An aspartate on a strand of toluene-4-monooxygenase system protein D sits at the centre of the site considered here. The starting nanobody meets it with arginines from CDR1 and CDR3, pairs its CDR3 backbone with that strand, and rests CDR2 against a neighbouring helix. All structures and binding effects that follow are computed rather than measured.

Target sequence: MTAAQTPATDQEKLVGPVVRGFDPSIVDAVIEAAYADNPDADIVIDDHAGYVRIHAPRFLRITRASLETAAGQEFPLHSLEPALVGFAGRIRYLGDDELHFYLDREE

Starting binder sequence: EVQLVESGGGVVQPGGSLRLSCAASGFTRSPLAMYWYRQAAGIERELIASIIFGAPPAYVDSVKGRFTISRDNSENTMYLQMNSLRAEDTGLYYCARALTFSINRPFISPSEVDYWGQGTLVTVSS

The predicted pose of the binder on its target:
Amino acid sequence: MTAAQTPATDQEKLVGPVVRGFDPSIVDAVIEAAYADNPDADIVIDDHAGYVRIHAPRFLRITRASLETAAGQEFPLHSLEPALVGFAGRIRYLGDDELHFYLDREE
Amino acid sequence: EVQLVESGGGVVQPGGSLRLSCAASGFTRSPLAMYWYRQAAGIERELIASIIFGAPPAYVDSVKGRFTISRDNSENTMYLQMNSLRAEDTGLYYCARALTFSINRPFISPSEVDYWGQGTLVTVSS
């Protein structure tokens, strides 16, 4: 496996959730969902002591379907809110199906 | 204090096998991305394998098919099984952790590593 997506030399604006790191099952589910829902994005993860940032340039999509697949159980999107310690960019819920993180000037 | 401690190095004949361990301590949660590097005398450290949550293990061509990286999250331990060892595999083997990584970039440079172990010596001699 030799292909690597190098981050841009200029710092692009990253968007995405900051998730409490105390519950590894939630962290793992969000990472897996981010990977599944954003296959073309260069997802950057910052693995810190009390939290994990799971971010992508400009846009990151997390679906309920992918979270439930990753978690192996029912996972309504708003149940994620207690685990979110923050986020970069703006956040938008599309019903209970999808959660989007995006840049301010796109909306 | 965060520590990475390698073990399992030794002297082995060509064609032999060794299993290296990297015990991680001082982390509040199992690391999401870890790496093995090696360094022969007079050469810069070379990445040889990575294990990143959400991606399959990745290997450089020189070890692919002979080395297997794995981890036991319940023990906070990463392993490197080395089979069919050759003289060119001689060197210091380091485990490494990066706090910032991309799940689409399985290989990183040494300057991107945040924590290094002390190294364990592997000598393959005929």

Numbering is sequential along each chain and follows no antibody scheme. Each step modifies the parent, meaning the best design so far.

Step 1 changes binder Phe101 to Tyr. This CDR3 phenylalanine lies against target Ile45, and their backbones hydrogen-bond. With tyrosine in place, predicted binding is much weaker than for the parent. No reliable bound structure emerges, so poor tolerance of the added hydroxyl is only an inference.

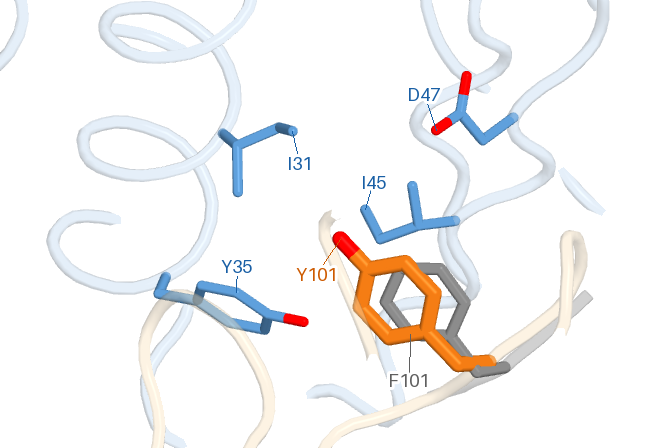
Binder Phe101 to Tyr, with the old side chain gray, the new one orange, and target Ile31, Tyr35, Ile45 and Asp47 blue. Here and below, any dashes link polar atoms that lie close in one sampled model; the text goes by what most predictions agree on, which may be fewer bonds.

Step 2 changes binder Arg105 to Leu, at a CDR3 position with no steady hold on the target. If this replacement is applied, binding is expected to fall sharply. The complex cannot be modelled with confidence, and the parent's contacts do not explain why.

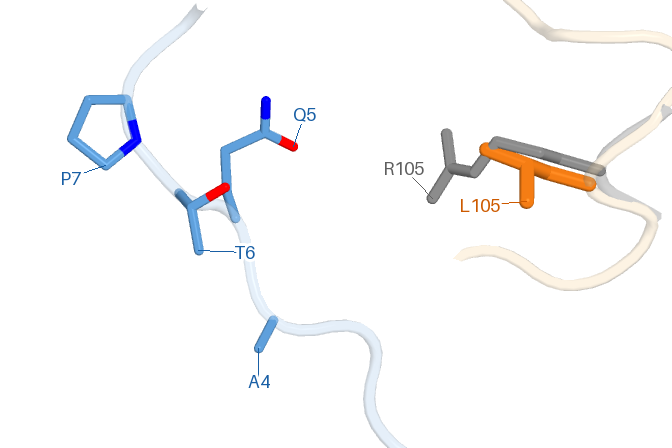
Binder Arg105 to Leu, with target Ala4, Gln5, Thr6 and Pro7.

Step 3 changes binder Phe53 to His in CDR2, where the phenyl ring covers Asp28, Ile31 and Glu32 of the target helix. The replacement yields a looser predicted binder. Histidine still touches Asp28 and Ile31 and hydrogen-bonds to both acids, but these bonds, which compete with water, apparently do not compensate for losing the larger hydrophobic ring.

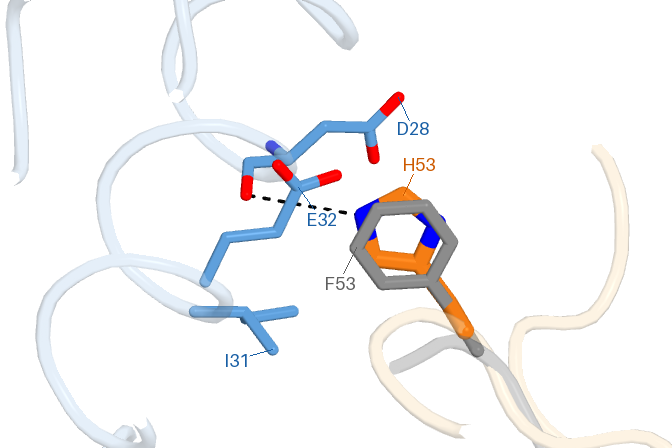
Binder Phe53 to His, with target Asp28, Ile31 and Glu32.

Step 4 changes binder Arg29 to Lys and Arg97 to Leu. Both arginines form salt bridges with the target's central aspartate, Asp47, and Arg29 also bonds to the backbone of target Gly21. Against the parent, the variant's computed binding is judged far worse. Its placement is uncertain. Disrupted charge pairing is a plausible cause, though neither replacement can be blamed alone.

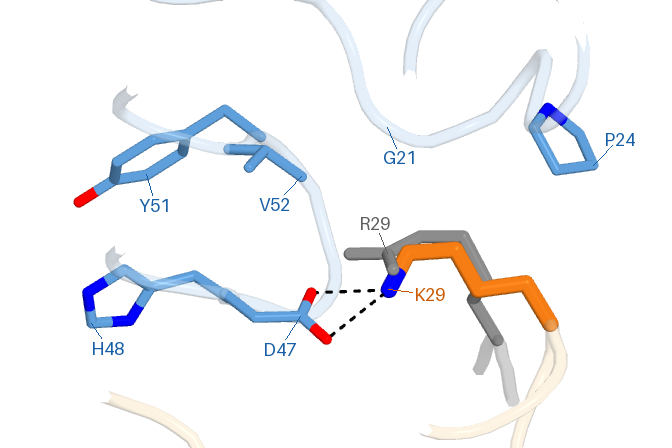
Binder Arg29 to Lys, with target Gly21, Pro24, Asp47 and His48.

Step 5 changes binder Ile103 to Val and Asn104 to Gly in CDR3. The isoleucine touches target Tyr35, and the asparagine bonds to the backbone of target Ala41. After these replacements, the nanobody is predicted to bind much more loosely. Valine still reaches Tyr35, but glycine makes no steady contact. Reduced bulk, the lost bond and a floppier loop could all contribute.

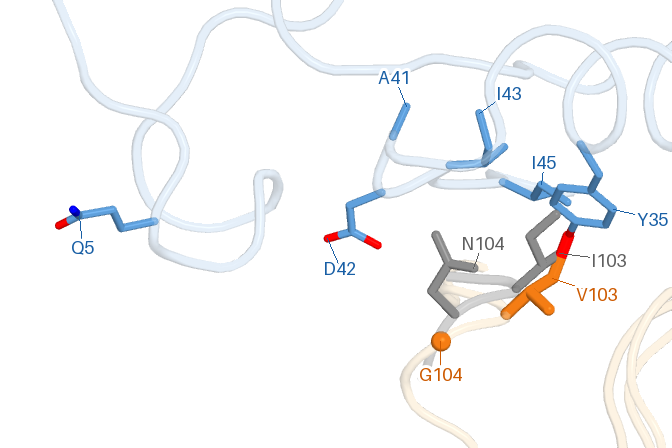
Binder Ile103 to Val and Asn104 to Gly, with target Tyr35, Ala41 and Ile43.

Step 6 changes binder Phe101 to Val, removing the ring that lies against target Ile45. With valine in place, modelled binding is much weaker. The backbone pairing survives without the side-chain packing, suggesting that pairing alone is insufficient. In CDR1, Arg29 trades its bond to target Gly21 for a salt bridge with target Asp28, and Leu32 loses its backbone bond to target Asp47.

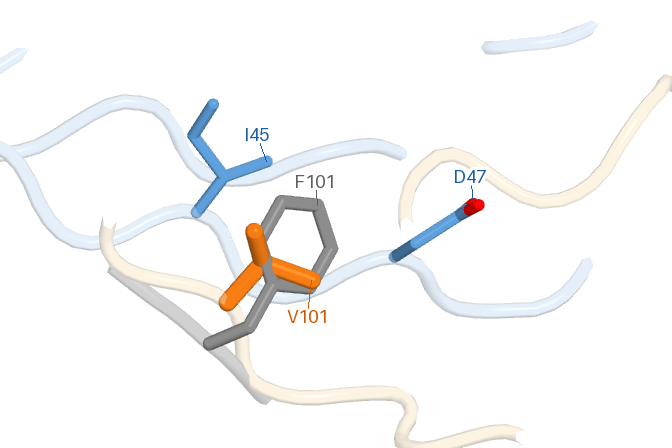
Binder Phe101 to Val, with target Ile45 and Asp47.

Step 7 changes only binder Asn104 to Gly, removing the side chain that bonds to target Ala41. If this is applied, predicted binding goes down. Glycine merely grazes target Asp42, so the asparagine probably helps secure the loop. The penalty is smaller than in step 5, implying that shortening binder Ile103 also cost something there.

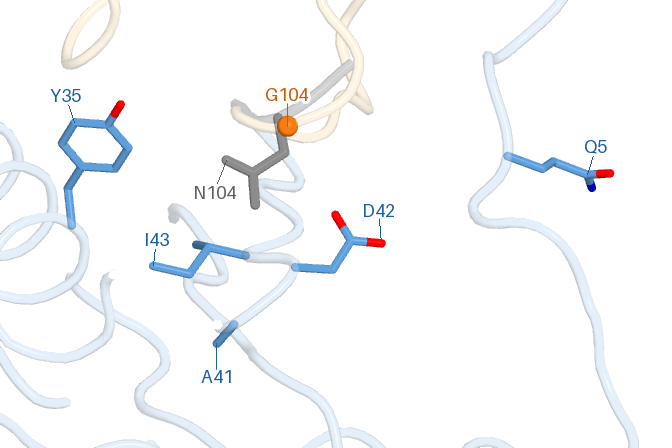
Binder Asn104 to Gly, with target Ala41, Asp42 and Ile43.

Step 8 changes binder Thr100 to Arg in CDR3. The threonine touches and hydrogen-bonds to target Asp46. The replacement yields a tighter predicted binder, which becomes the parent. Arginine lies along target Val44 and Asp46 and forms salt bridges with target Asp10 and Asp46. Its long stem and positive tip appear to suit this acidic surface.

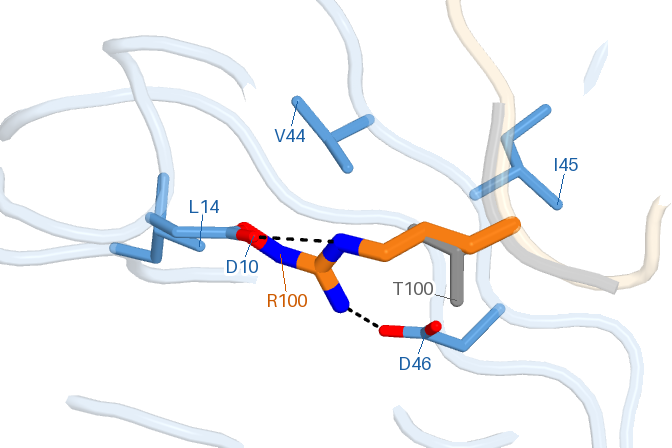
Binder Thr100 to Arg, with target Asp10, Val44 and Asp46.

Step 9 changes binder Leu32 to His and Phe107 to Ile. The CDR1 leucine contacts target Ile31 and Asp47, while the CDR3 phenylalanine has no consistent target partner. The variant's computed binding is judged far worse than the parent's. Histidine keeps Ile31 and bonds to target Asp28 but leaves Asp47, and the isoleucine stays unengaged. Polarity at position 32 may be responsible, although position 107 could affect loop shape.

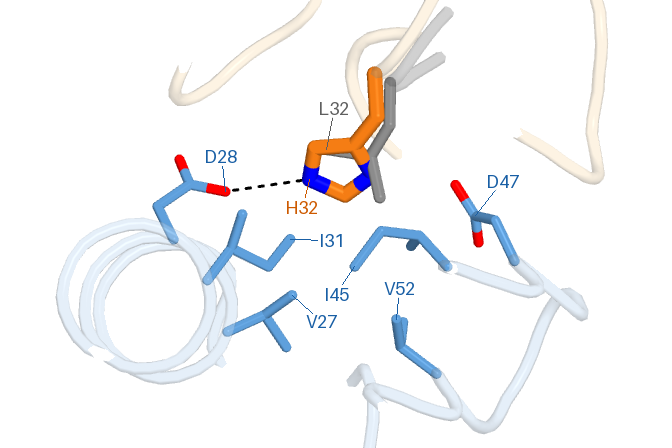
Binder Leu32 to His, with target Asp28, Ile31 and Asp47.

Step 10 changes binder Leu99 to Tyr and Arg100 to Tyr. The leucine pairs its backbone with target Asp47, and the arginine bridges to target Asp10 and Asp46. After these replacements, the nanobody is expected to bind much more loosely. Tyr99 keeps the pairing and touches target His48, while Tyr100 retains only target Val44. Losing the polar link to Asp46 may matter, but the effects are not separated.

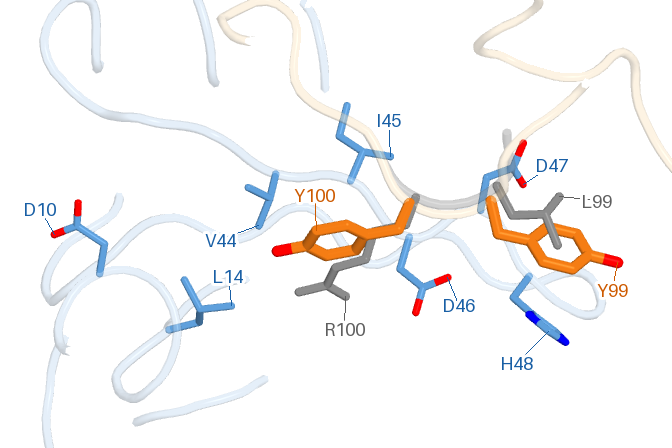
Binder Leu99 to Tyr and Arg100 to Tyr, with target Val44, Asp46, Asp47 and His48.

Step 11 changes binder Arg105 to Leu in the present parent, where this arginine still has no regular target partner. With leucine in place, predicted binding is weaker. Leucine finds no partner either, and hydrogen bonds disappear between binder Thr28 and target Ala49 and between binder Leu32 and target Asp47. The effect may therefore be indirect.

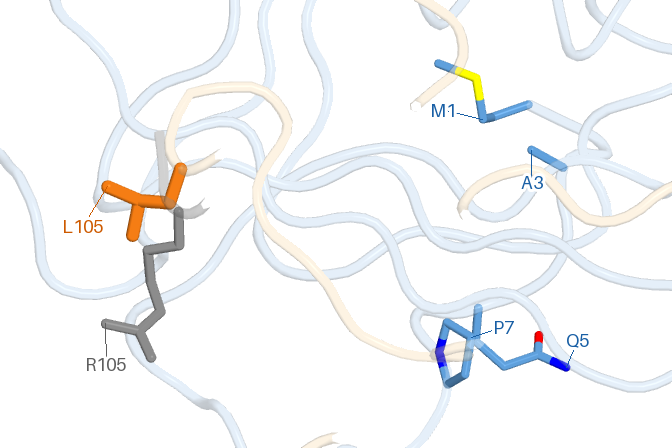
Binder Arg105 to Leu, with target Met1, Ala3, Gln5 and Pro7.

Step 12 changes binder Gly54 to Ile and Ser109 to Tyr. The CDR2 glycine just brushes target Tyr35, and the CDR3 serine makes no lasting contact. If both are applied, predicted binding goes up, and the pair is carried forward. Isoleucine settles against target Glu32 and Tyr35, while the new tyrosine stays unengaged. Binder Arg105 gains a salt bridge with target Asp42, and binder Arg29 switches from target Asp47 to Asp28. Fuller coverage of the helix is a likely reason, though neither replacement is tested alone.

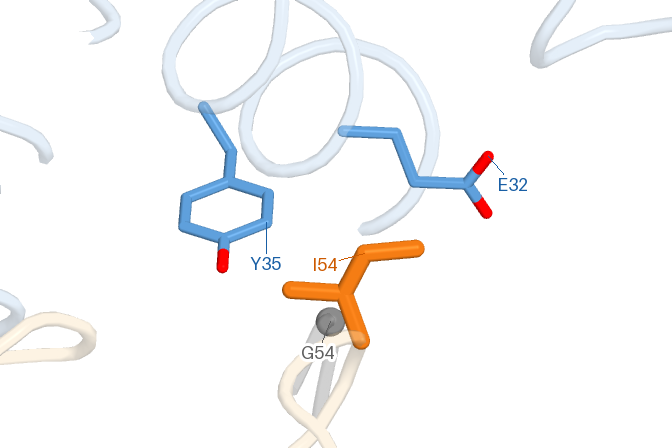
Binder Gly54 to Ile, with target Glu32 and Tyr35.

Step 13 changes binder Phe101 to Arg, where the ring meets target Ile45. The replacement yields a far looser predicted binder. Like valine, arginine keeps the backbone bond but loses the side-chain contact. A flexible, charged group seems a poor substitute for a nonpolar ring here.

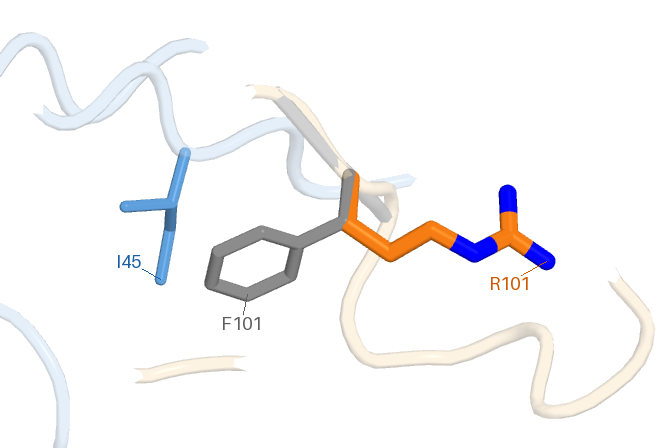
Binder Phe101 to Arg, with target Ile45.

Step 14 changes binder Tyr109 to Phe, at a position without steady target contact. Compared with the parent, the variant's computed binding is judged about equivalent, and tyrosine stays. Phenylalanine is also unengaged, so the hydroxyl appears unimportant.

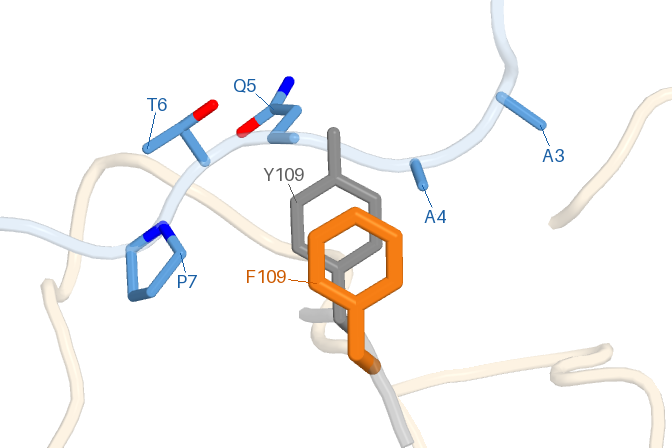
Binder Tyr109 to Phe, with target Ala3 through Pro7.

Step 15 changes binder Ile103 to Tyr and Arg105 to Asn. The isoleucine now nestles among target Tyr35, Ile43 and Ile45, and the arginine pairs with target Asp42. After these replacements, the nanobody is predicted to bind much more loosely. Tyrosine keeps Tyr35 and a backbone bond to Ile43 but no longer fits against either isoleucine, and asparagine loses the salt bridge. Either loss could contribute.

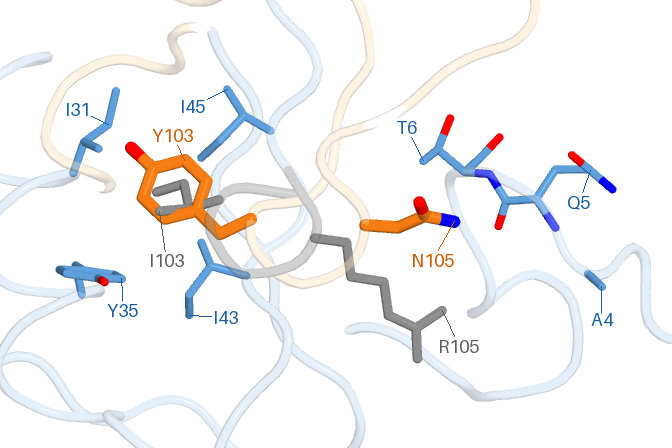
Binder Ile103 to Tyr and Arg105 to Asn, with target Tyr35, Ile43 and Ile45.

Step 16 changes binder Ile54 to Pro, where isoleucine touches target Glu32 and Tyr35. With proline in place, predicted binding is stronger, and this variant becomes the parent. Proline keeps both contacts and adds target Ile31. Binder Arg29 returns to target Asp47, and binder Thr28 regains its bond to target Ala49. The compact ring may fit the helix better while stiffening CDR2.

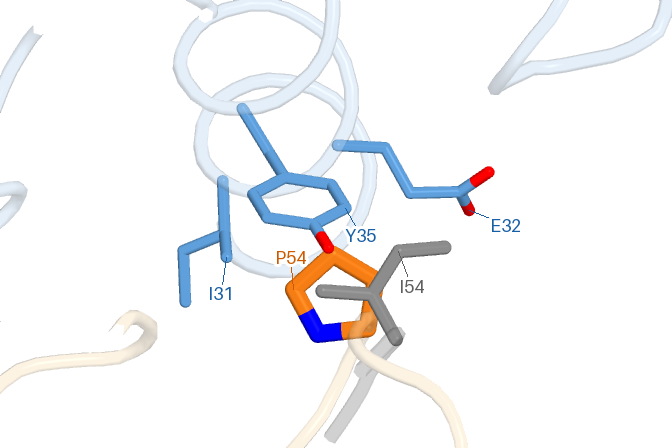
Binder Ile54 to Pro, with target Ile31, Glu32 and Tyr35.

Step 17 changes binder Arg100 to Ser and Arg105 to Lys. In this parent, the arginines form salt bridges with target Asp46 and Asp42, respectively. If both replacements are applied, predicted binding stays about flat, and the parent is kept. Serine hydrogen-bonds to Asp46, and lysine preserves the bridge to Asp42. In this combination, a neutral donor at position 100 seems sufficient.

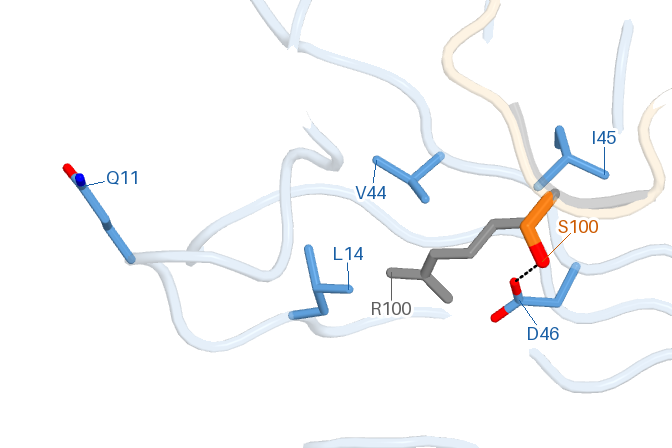
Binder Arg100 to Ser, with target Leu14, Val44 and Asp46.

The best design overall comes from step 16 and is predicted to bind far better than the start. It carries Gly54 to Pro, Thr100 to Arg and Ser109 to Tyr.

Final binder sequence: EVQLVESGGGVVQPGGSLRLSCAASGFTRSPLAMYWYRQAAGIERELIASIIFPAPPAYVDSVKGRFTISRDNSENTMYLQMNSLRAEDTGLYYCARALRFSINRPFIYPSEVDYWGQGTLVTVSS

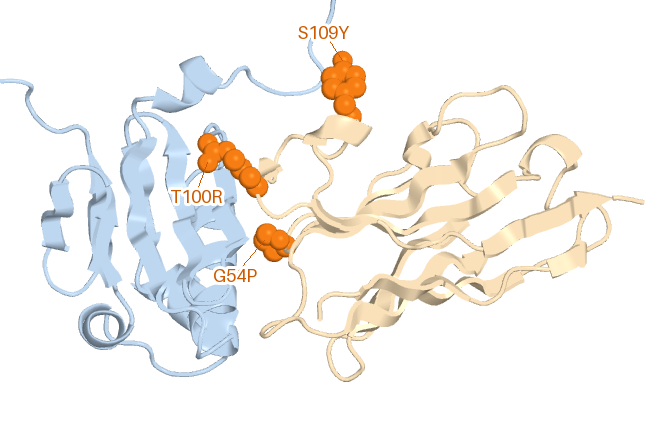
The whole final complex, with the target pale blue, the binder pale orange, and side chains that differ from the start as orange spheres.

Against this target, the predictions favor a binder whose residues 99, 101 and 103 pair their backbones with target Asp47, Ile45 and Ile43, backed by well-fitted hydrophobic side chains. Binder position 101 prefers phenylalanine to tyrosine, valine or arginine, and isoleucine appears to suit 103. The target helix is best covered by binder Leu32, Phe53 and Pro54.

Around this core, the predictions favor positive charges and hydrogen-bond donors: binder Arg29 and Arg97 facing target Asp47, arginine or possibly serine at 100 facing target Asp46, arginine or lysine at 105 facing target Asp42, and asparagine at 104 reaching the target backbone. Evidence for binder positions 29, 32, 97 and 103 comes only from paired replacements and is less certain. The changes to avoid are trading hydrophobic packing for polar contacts, putting glycine at 104, removing the charge at 105, and leaving the target's Asp46 or Asp47 short of polar partners.